# Edits to a helical minibinder against a Nostocales fascin domain

Target, from a fascin domain-containing protein of Nostocales: MVFALGVFFTVGVNNAKAISLQGDNGQYLSRIRRGGIDAIEVAKPNLDPPFTSFDLVKLPDGKVALKADNGQYLSRIRRGGIDSIEAAKPQLDPPFTSFNLVKLPNWKVAFKADNGLYLSRIRRGAIDPVEAAKTDIDVFSQFTLDF

Starting minibinder, 67 residues: MLTEQEKLYDQIHNLFIDIALAGDDELYEKAYPIYKKQKKKYIAGVEDLVEEYKAAVKELKEMEAKT

This is the structural model for those sequences.
């Protein structure tokens, strides 16, 4: 006798809206699994759902979280002096999963991590990981956000 | 520097972000076609959109105010 609660629960839990994020080089942010780590890289020339899809989640303090297709929140993870962004947290883990979304001209955004640094495309060899690396917003730390 | 049309499009985008974050799915569905229409025109380089974009900003602001 439960009126359609299961159906509305599936849809009605979506305080999150699916987005894509496109870096300065025209490529999309994607979850990429490498050696047991789910890195976020600027890696896909075309949308490749579900890996290029993130849920944008508003947090109570006015910041946002980003949830990847594997159900895990994007988090700053410090590895060997590098502040990588990984789809690594099954639950919100503030402050590491909390980002300040900064609206910029031309439908771009930046995300400021808990360490005070902006998320940025960083070229490392043949890959472009996203890292919390920039003290000021530059072209590499600006992303085109689309719904 | 941004033209008046570019500034208005930025407002449309920012208002839509706020509506999307509000968690009101019905309002999101109403706002989405407004946003996508104006984005399509902006990307295509359509000129003389200032009055149309002012109207879209007004409508999206009214929707945002309900959140």
């Amino acid at each position: 006798m439960v009126f359609a609660l299961g159906v509305f629960f599936t849809v009605g839990v979506n305080n999150a809206k699916a987005i894509s994020l496109q870096g300065d080089n025209g490529q999309y942010l994607s979850r990429i699994r490498r050696g047991g780590i789910d890195a976020i890289e600027v890696a896909k020339p075309n949308l490749d759902p579900p890996f290029t899809s993130f849920d944008l989640v508003k947090l109570p303090d006015g910041k946002v979280a980003l949830k990847a297709d594997n159900g895990q929140y994007l988090s700053r993870i410090r590895r060997g002096g590098i502040d990588s962004i990984e789809a690594a947290k099954p639950q919100l883990d503030p402050p590491f999963t909390s980002f300040n979304l900064v609206k910029l001209p031309n439908w771009k955004v930046a995300f400021k991590a808990d360490n005070g640094l902006y998320l940025s495309r960083i070229r490392r060899g043949a890959i472009d990981p996203v890292e919390a690396a920039k003290t000021d917003i530059d072209v590499f730390s600006q992303f085109t956000l689309d719904f | 520097m941004l033209t008046e049309q570019e500034k208005l499009y930025d407002q449309i985008h920012n208002l839509f972000i706020d509506i999307a974050l509000a968690g009101d799915d019905e309002l999101y569905e109403k706002a989405y076609p407004i946003y996508k229409k104006q984005k399509k025109k902006y990307i295509a380089g359509v000129e003389d959109l200032v009055e149309e974009y002012k109207a879209a900003v007004k409508e999206l602001k009214e929707m945002e105010a309900k959140t």

The site ran from the target's Lys103–Lys108 segment, with Trp107 in its loop, past the C-terminal Leu145, Asp146 and Phe147, to the strand residues Lys17, Leu56 and Lys58. It thus mixed aromatic and aliphatic surfaces with charged groups, and the binder met it with its first two helices.

All structures and binding outcomes here were predicted by a model, and none was measured experimentally. Each candidate was built on the working design, the best up to that point, and compared with it.

## L21H/Y35F

With L21H/Y35F, predicted affinity fell far below that of the starting design. Binder Leu21, on helix 1, had rested against target Leu56 and Lys58, while Tyr35, on helix 2, had hydrogen-bonded to target Asp146. Adding polarity at the first site or removing the hydroxyl at the second could have hurt, but the model could not place this candidate reliably.

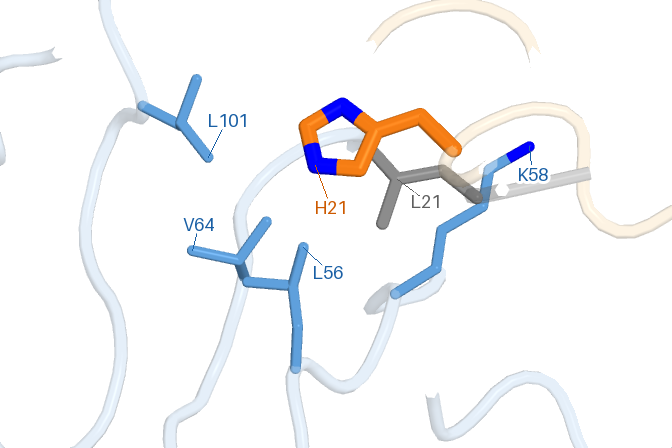
L21H beside target Leu56, Lys58 and Val64, with the old side chain gray, the new one orange and target residues blue. Throughout, dashed lines are the polar contacts of just the one model drawn; some don't hold up in repeat predictions, and the text doesn't count them.

## Y42F

Y42F, on helix 2, was expected to enhance affinity and became the working design. Either ring lay against target Trp107, suggesting that the hydroxyl was unnecessary. Elsewhere, binder Glu6 gained contact with the same tryptophan, and binder Leu21 reached target Val64.

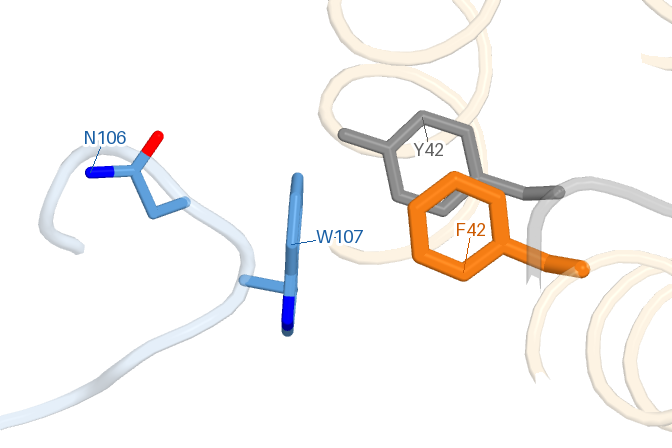
Y42F with target Asn106 and Trp107.

## A20Q

Predicted affinity decreased with A20Q, so alanine stayed. Glutamine kept this helix 1 position's contact with target Phe147, adding one with Lys17 and a hydrogen bond to the Leu56 backbone. However, binder Tyr32 left target Phe147, and binder Lys36 lost its salt bridge to target Asp146. Accommodating the longer side chain may have disturbed helix 2.

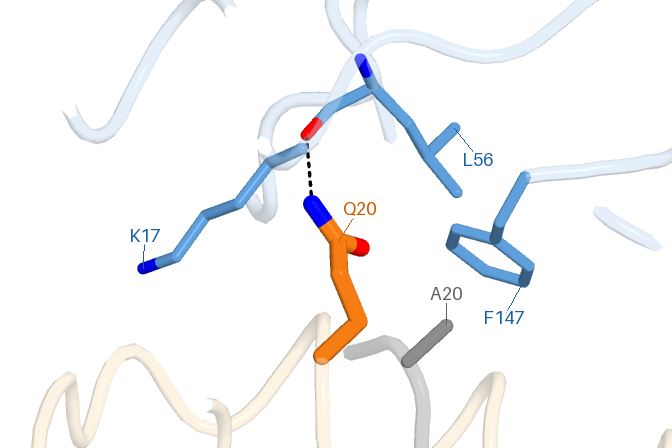
A20Q among target Lys17, Leu56 and Phe147.

## D10S/N14F

The modelled interface improved with D10S/N14F, and both helix 1 edits were carried forward. Binder Asp10 had hydrogen-bonded to the target backbone at Asn106 and Trp107; serine bonded at Pro105 and Trp107 and also nestled against the tryptophan. Binder Asn14 had touched only target Lys103, whereas phenylalanine also reached Leu104, Trp107 and Lys108. A small polar residue and a broad ring plausibly fitted the loop more closely, though their contributions were not separated.

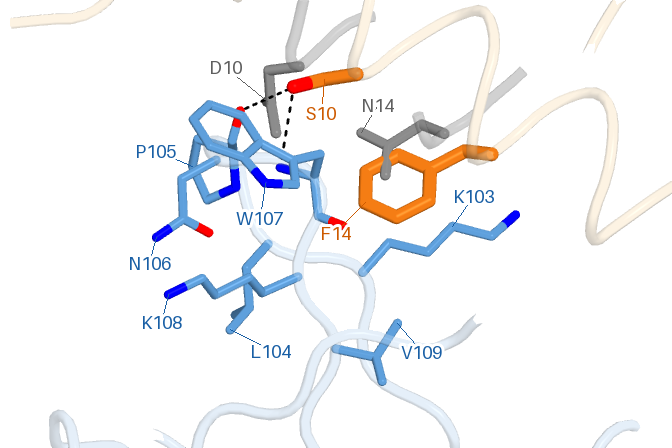
D10S/N14F along the target segment from Lys103 to Val109.

## F14Y/T67L

F14Y/T67L left predicted affinity about the same and was not kept. Binder Tyr14 retained the phenylalanine's contacts and added hydrogen bonds to the target backbone at Leu104, Trp107 and Lys108, perhaps only repaying the cost of taking its hydroxyl out of water. At the binder's C terminus, neither Thr67 nor Leu67 engaged the target consistently.

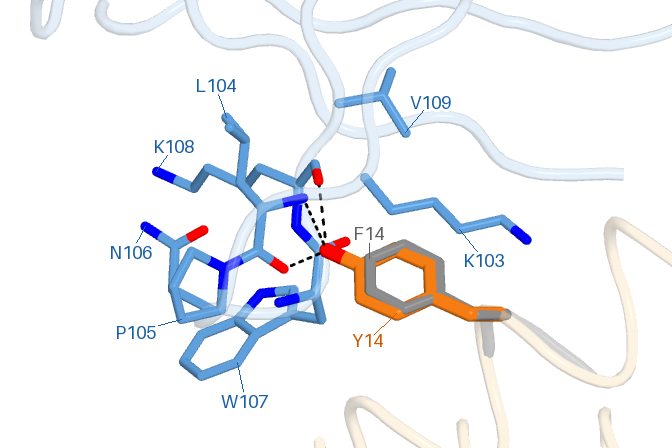
F14Y with target Lys103, Leu104, Trp107 and Lys108.

## L21E/G23L

The L21E/G23L candidate was far less likely to bind, by the model, and was dropped. Binder Glu21 kept contact with target Lys58 but gave up Leu56 and Val64, a nonpolar pair ill suited to a carboxylate. Leu23, in the binder's loop, newly touched target Asn15, although replacing glycine may have strained the turn. Binder Ser10 also changed hydrogen-bond partners.

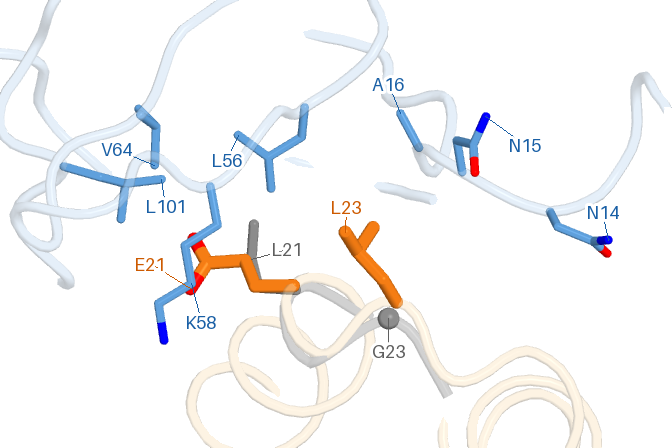
L21E/G23L near target Asn15, Leu56, Lys58 and Val64.

## F14L/L21F

Predicted affinity fell steeply with F14L/L21F, leaving the working design unchanged. Binder Leu14 held only target Lys103, losing Leu104, Trp107 and Lys108. Binder Phe21 kept the same partners as the leucine it replaced, but nearby Ile17 lost target Leu145. Poorer coverage of the loop, extra bulk at position 21, or both could have been responsible.

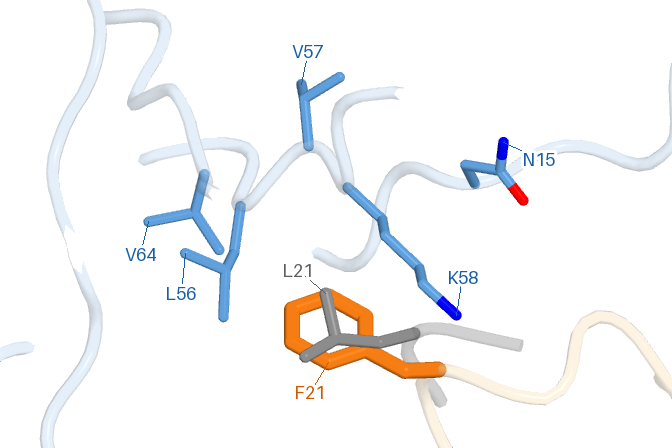
L21F against target Leu56, Lys58 and Val64.

## L2F

L2F made no appreciable difference to predicted affinity, and leucine remained. Near the binder's N terminus, Leu2 touched target Pro105 and Asn106, and phenylalanine extended this to Trp107. An extra contact from a presumably mobile end may have been worth little.

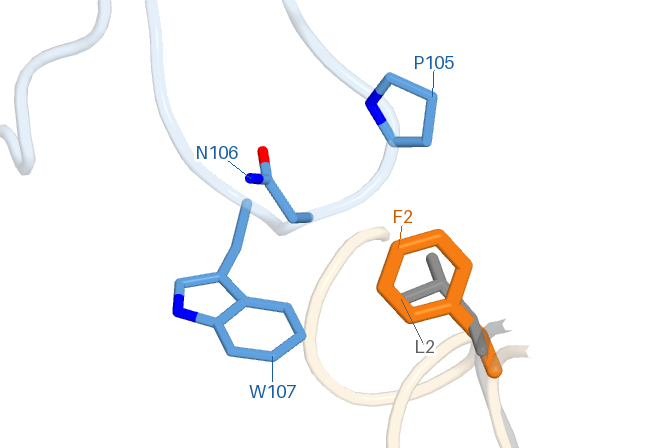
L2F beside target Pro105, Asn106 and Trp107.

## E6W/F14M

The modelled interface deteriorated sharply with E6W/F14M, which was set aside. On helix 1, Trp6 met target Asn106 where Glu6 had met Trp107. Binder Met14 kept target Lys103 and Leu104 but exchanged Trp107 and Lys108 for Pro105, and binder Leu2 came off the loop. Both edited positions had lost the target tryptophan, a plausible cause of the decline.

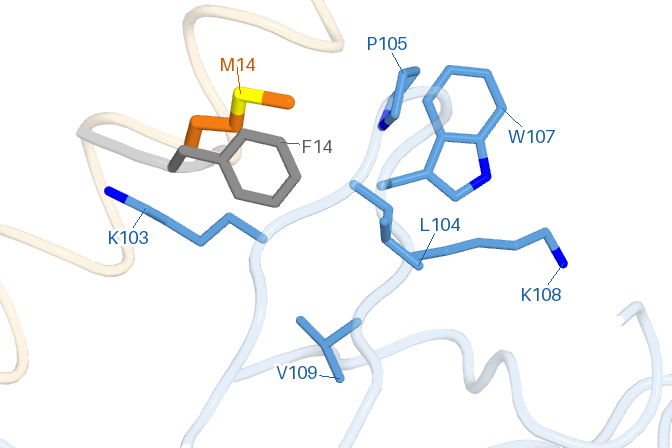
F14M with target Lys103, Leu104, Pro105 and Trp107.

## E6Y/L21V

E6Y/L21V was expected to reduce affinity greatly and was discarded. Binder Glu6 had lain against target Trp107, and binder Leu21 against target Leu56, Lys58 and Val64. Valine is shorter than leucine and less favorable in a helix, but with no trustworthy model of the complex, neither edit could be singled out.

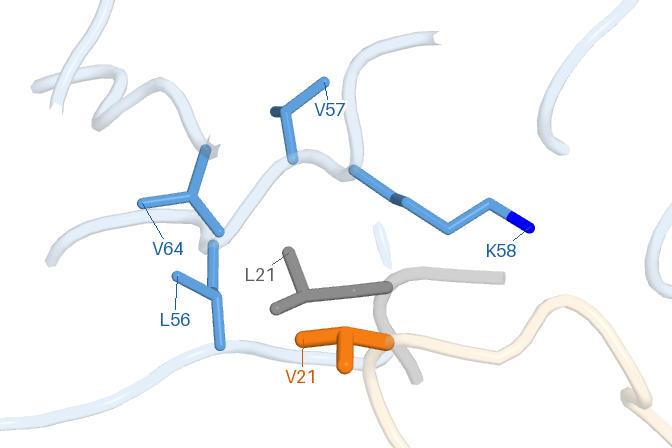
L21V near target Leu56, Lys58 and Val64.

## H13S

Predicted affinity rose with H13S, which joined the working design. On helix 1, His13 had contacted target Trp107 and hydrogen-bonded to the backbone of target Leu145, whereas serine only grazed the tryptophan. The contacts did not explain the gain; histidine may have been crowded or costly to bury.

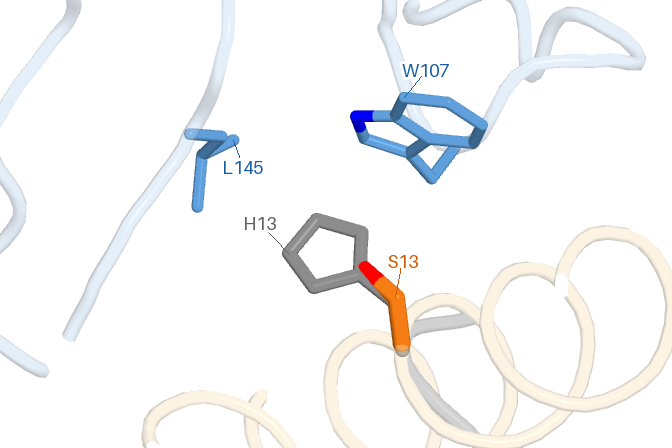
H13S with target Trp107 and Leu145.

## L2H

By the model, L2H made the design less likely to bind, so leucine again stayed. Binder His2 kept target Asn106 but lost Pro105, and binder Tyr32 lost target Phe147. Since leucine and phenylalanine had performed alike, a nonpolar side chain probably suited the proline ring better.

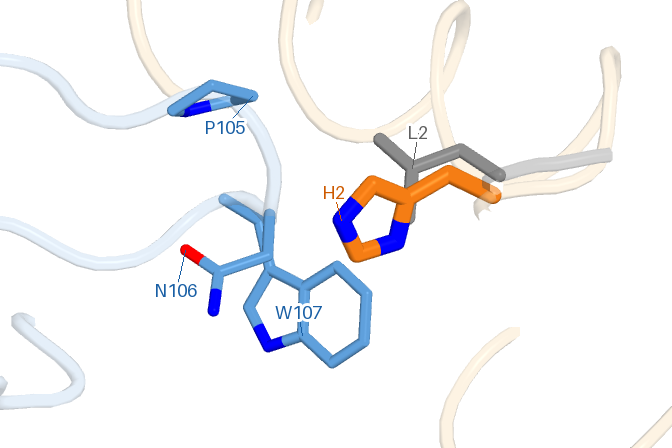
L2H beside target Pro105, Asn106 and Trp107.

## F16M/K39Y

F16M/K39Y increased predicted affinity, and both edits were retained. On helix 1, Met16 took over the phenylalanine's contact with target Phe147. On helix 2, Tyr39 lay against target Asp146 as lysine had, but without the salt bridge. Binder Ala20 also gained target Lys17. Flexible methionine may have let the helices settle closer, though either edit could have supplied the benefit.

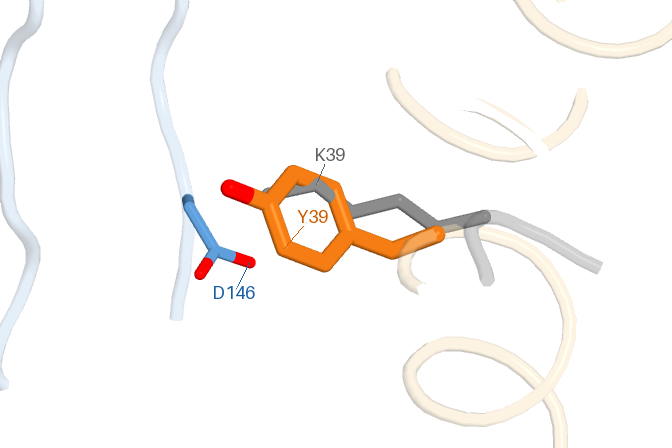
K39Y next to target Asp146.

## M16W

With M16W, predicted affinity decreased sharply, and methionine was kept. Tryptophan still touched target Phe147, but binder Phe14, Ile17 and Ala20 lost target Lys108, Leu145 and Lys17, respectively. That pattern suggested that the bulky indole propped helix 1 away from the surface.

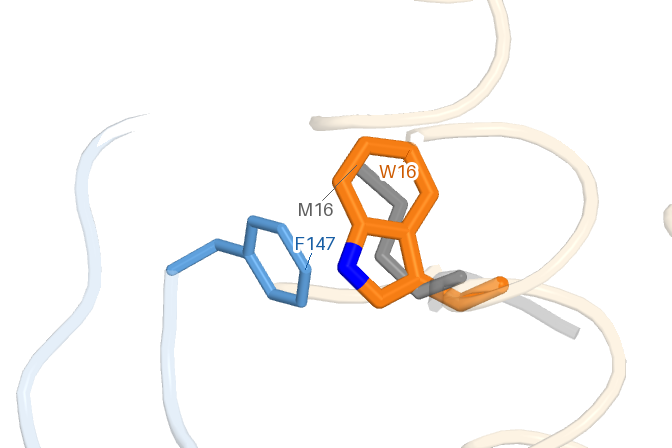
M16W against target Phe147.

## E6Q/Y35N

E6Q/Y35N caused a large deterioration in the modelled interface and went no further. Binder Gln6 no longer held target Trp107, nor did binder Tyr9. Binder Tyr35 had covered target Asp146 and Phe147 and hydrogen-bonded to the aspartate; asparagine, probably too short, merely brushed Phe147. With losses in both regions, the cause could not be assigned to one edit.

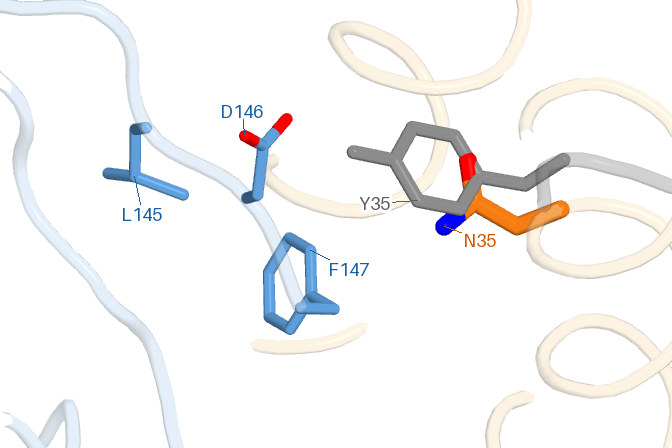
Y35N near target Leu145, Asp146 and Phe147.

## G23K/Y39H

The model rated G23K/Y39H much less likely to bind, and it was not adopted. The backbone of binder Gly23 had hydrogen-bonded to target Asn15, and binder Tyr39 had leaned on target Asp146. Neither replacement made a lasting contact, and the binder shifted, its Phe14 losing target Leu104 and Lys108. An altered turn or the smaller ring at position 39 might have unseated it.

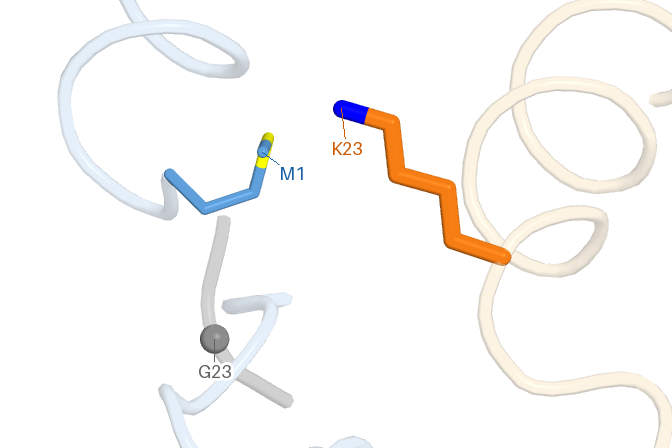
G23K with target Met1, the old binder superimposed on the new pose.

## F14Y/E59K

Predicted affinity fell a long way with F14Y/E59K, so the working design stood. Binder Tyr14 again hydrogen-bonded to the target loop's backbone, though it no longer packed against target Lys108. Position 59, on helix 3, had no persistent target contact before or after the charge reversal. These small differences did not account for so large a loss.

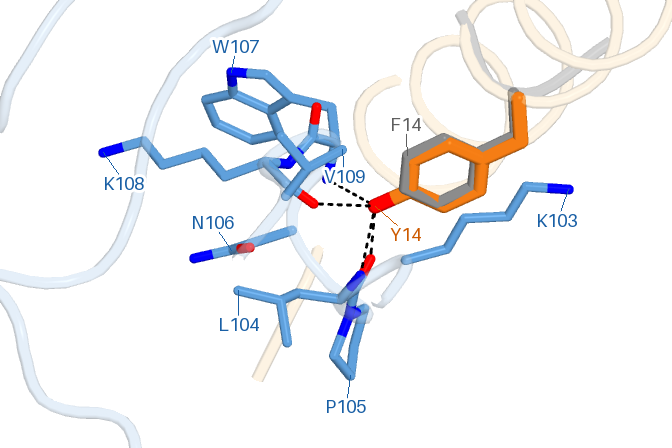
F14Y along target Lys103 to Val109.

## E6D/S10T

The modelled interface was about as good with E6D/S10T, and the pair was not taken up. Binder Asp6 kept the glutamate's contact with target Trp107. Binder Thr10 preserved the serine's interactions with that residue and added a hydrogen bond to the backbone of target Pro105. Conserving the acid and the hydroxyl apparently sufficed.

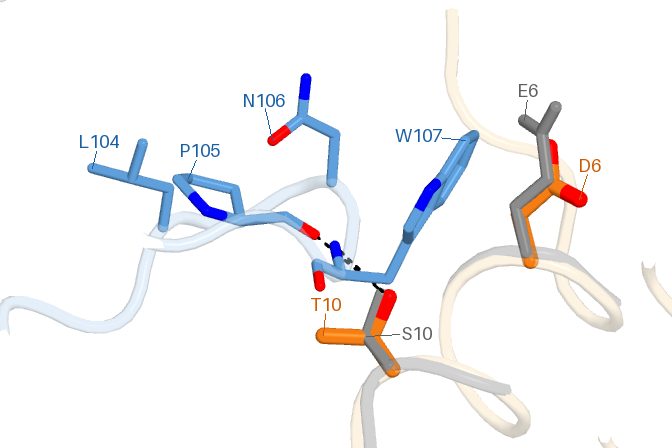
E6D/S10T beside target Pro105, Asn106 and Trp107.

## F14Y

On its own, F14Y left predicted affinity essentially unchanged, and phenylalanine stayed. Tyrosine kept all the ring's partners, and its hydrogen bonds to the target backbone at Leu104, Trp107 and Lys108 brought no net benefit. This pointed to E59K, alone or in combination, as the source of the loss with F14Y/E59K.

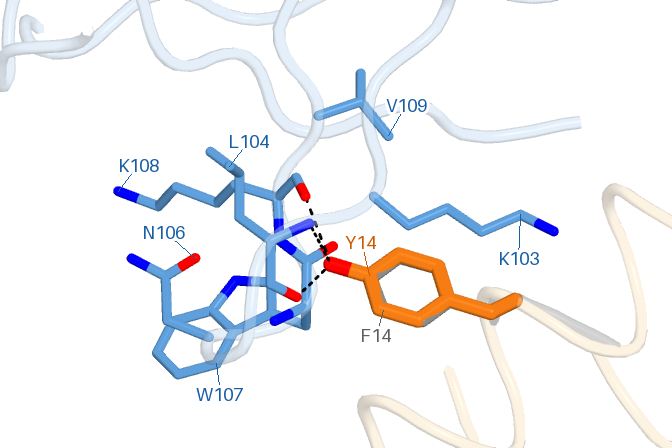
F14Y among target Lys103, Leu104, Trp107 and Lys108.

## D10S/H13S/N14F/F16M/K39Y/Y42F

The best design was the candidate produced by F16M/K39Y, with predicted affinity far above that of the start.

Its sequence: MLTEQEKLYSQISFLMIDIALAGDDELYEKAYPIYKKQYKKFIAGVEDLVEEYKAAVKELKEMEAKT

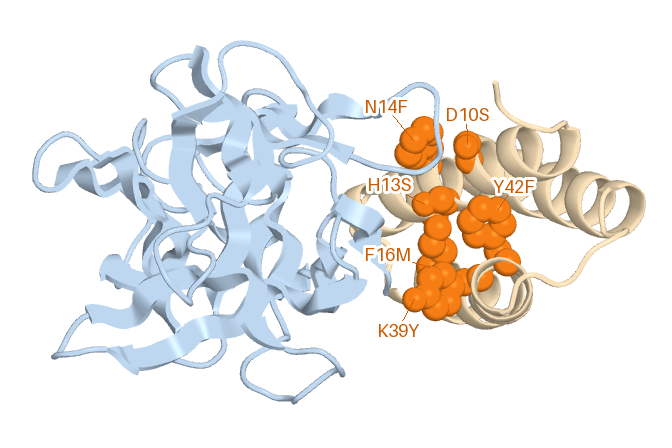
The final complex, with the target pale blue, the binder pale orange and side chains that differ from the start as orange spheres.

At the target's Trp107 loop, the predictions favored an aromatic ring at binder position 14, either phenylalanine or tyrosine, together with serine or threonine at 10. They preferred serine to histidine at 13, phenylalanine to tyrosine at 42, and a nonpolar residue at 2, and accepted either acid at 6.

Around target Asp146 and Phe147, the favored binder offered Met16, a small Ala20, tyrosines at 28, 32, 35 and 39, and a salt bridge from Lys36. Binder Leu21 covered target Leu56, Lys58 and Val64, with Gly23 in the binder's adjoining turn, while binder Asp18 and Asp25 paired with target Lys103 and Lys17.

The predictions argued directly against tryptophan at binder position 16, glutamine at 20 and histidine at 2. Paired edits gave less certain warnings against replacing Leu21, Gly23 or Tyr35, removing the ring at 14 or the acid at 6, and reversing the charge at 59. Overall, they favored well-fitted side chains over simply adding hydrogen bonds.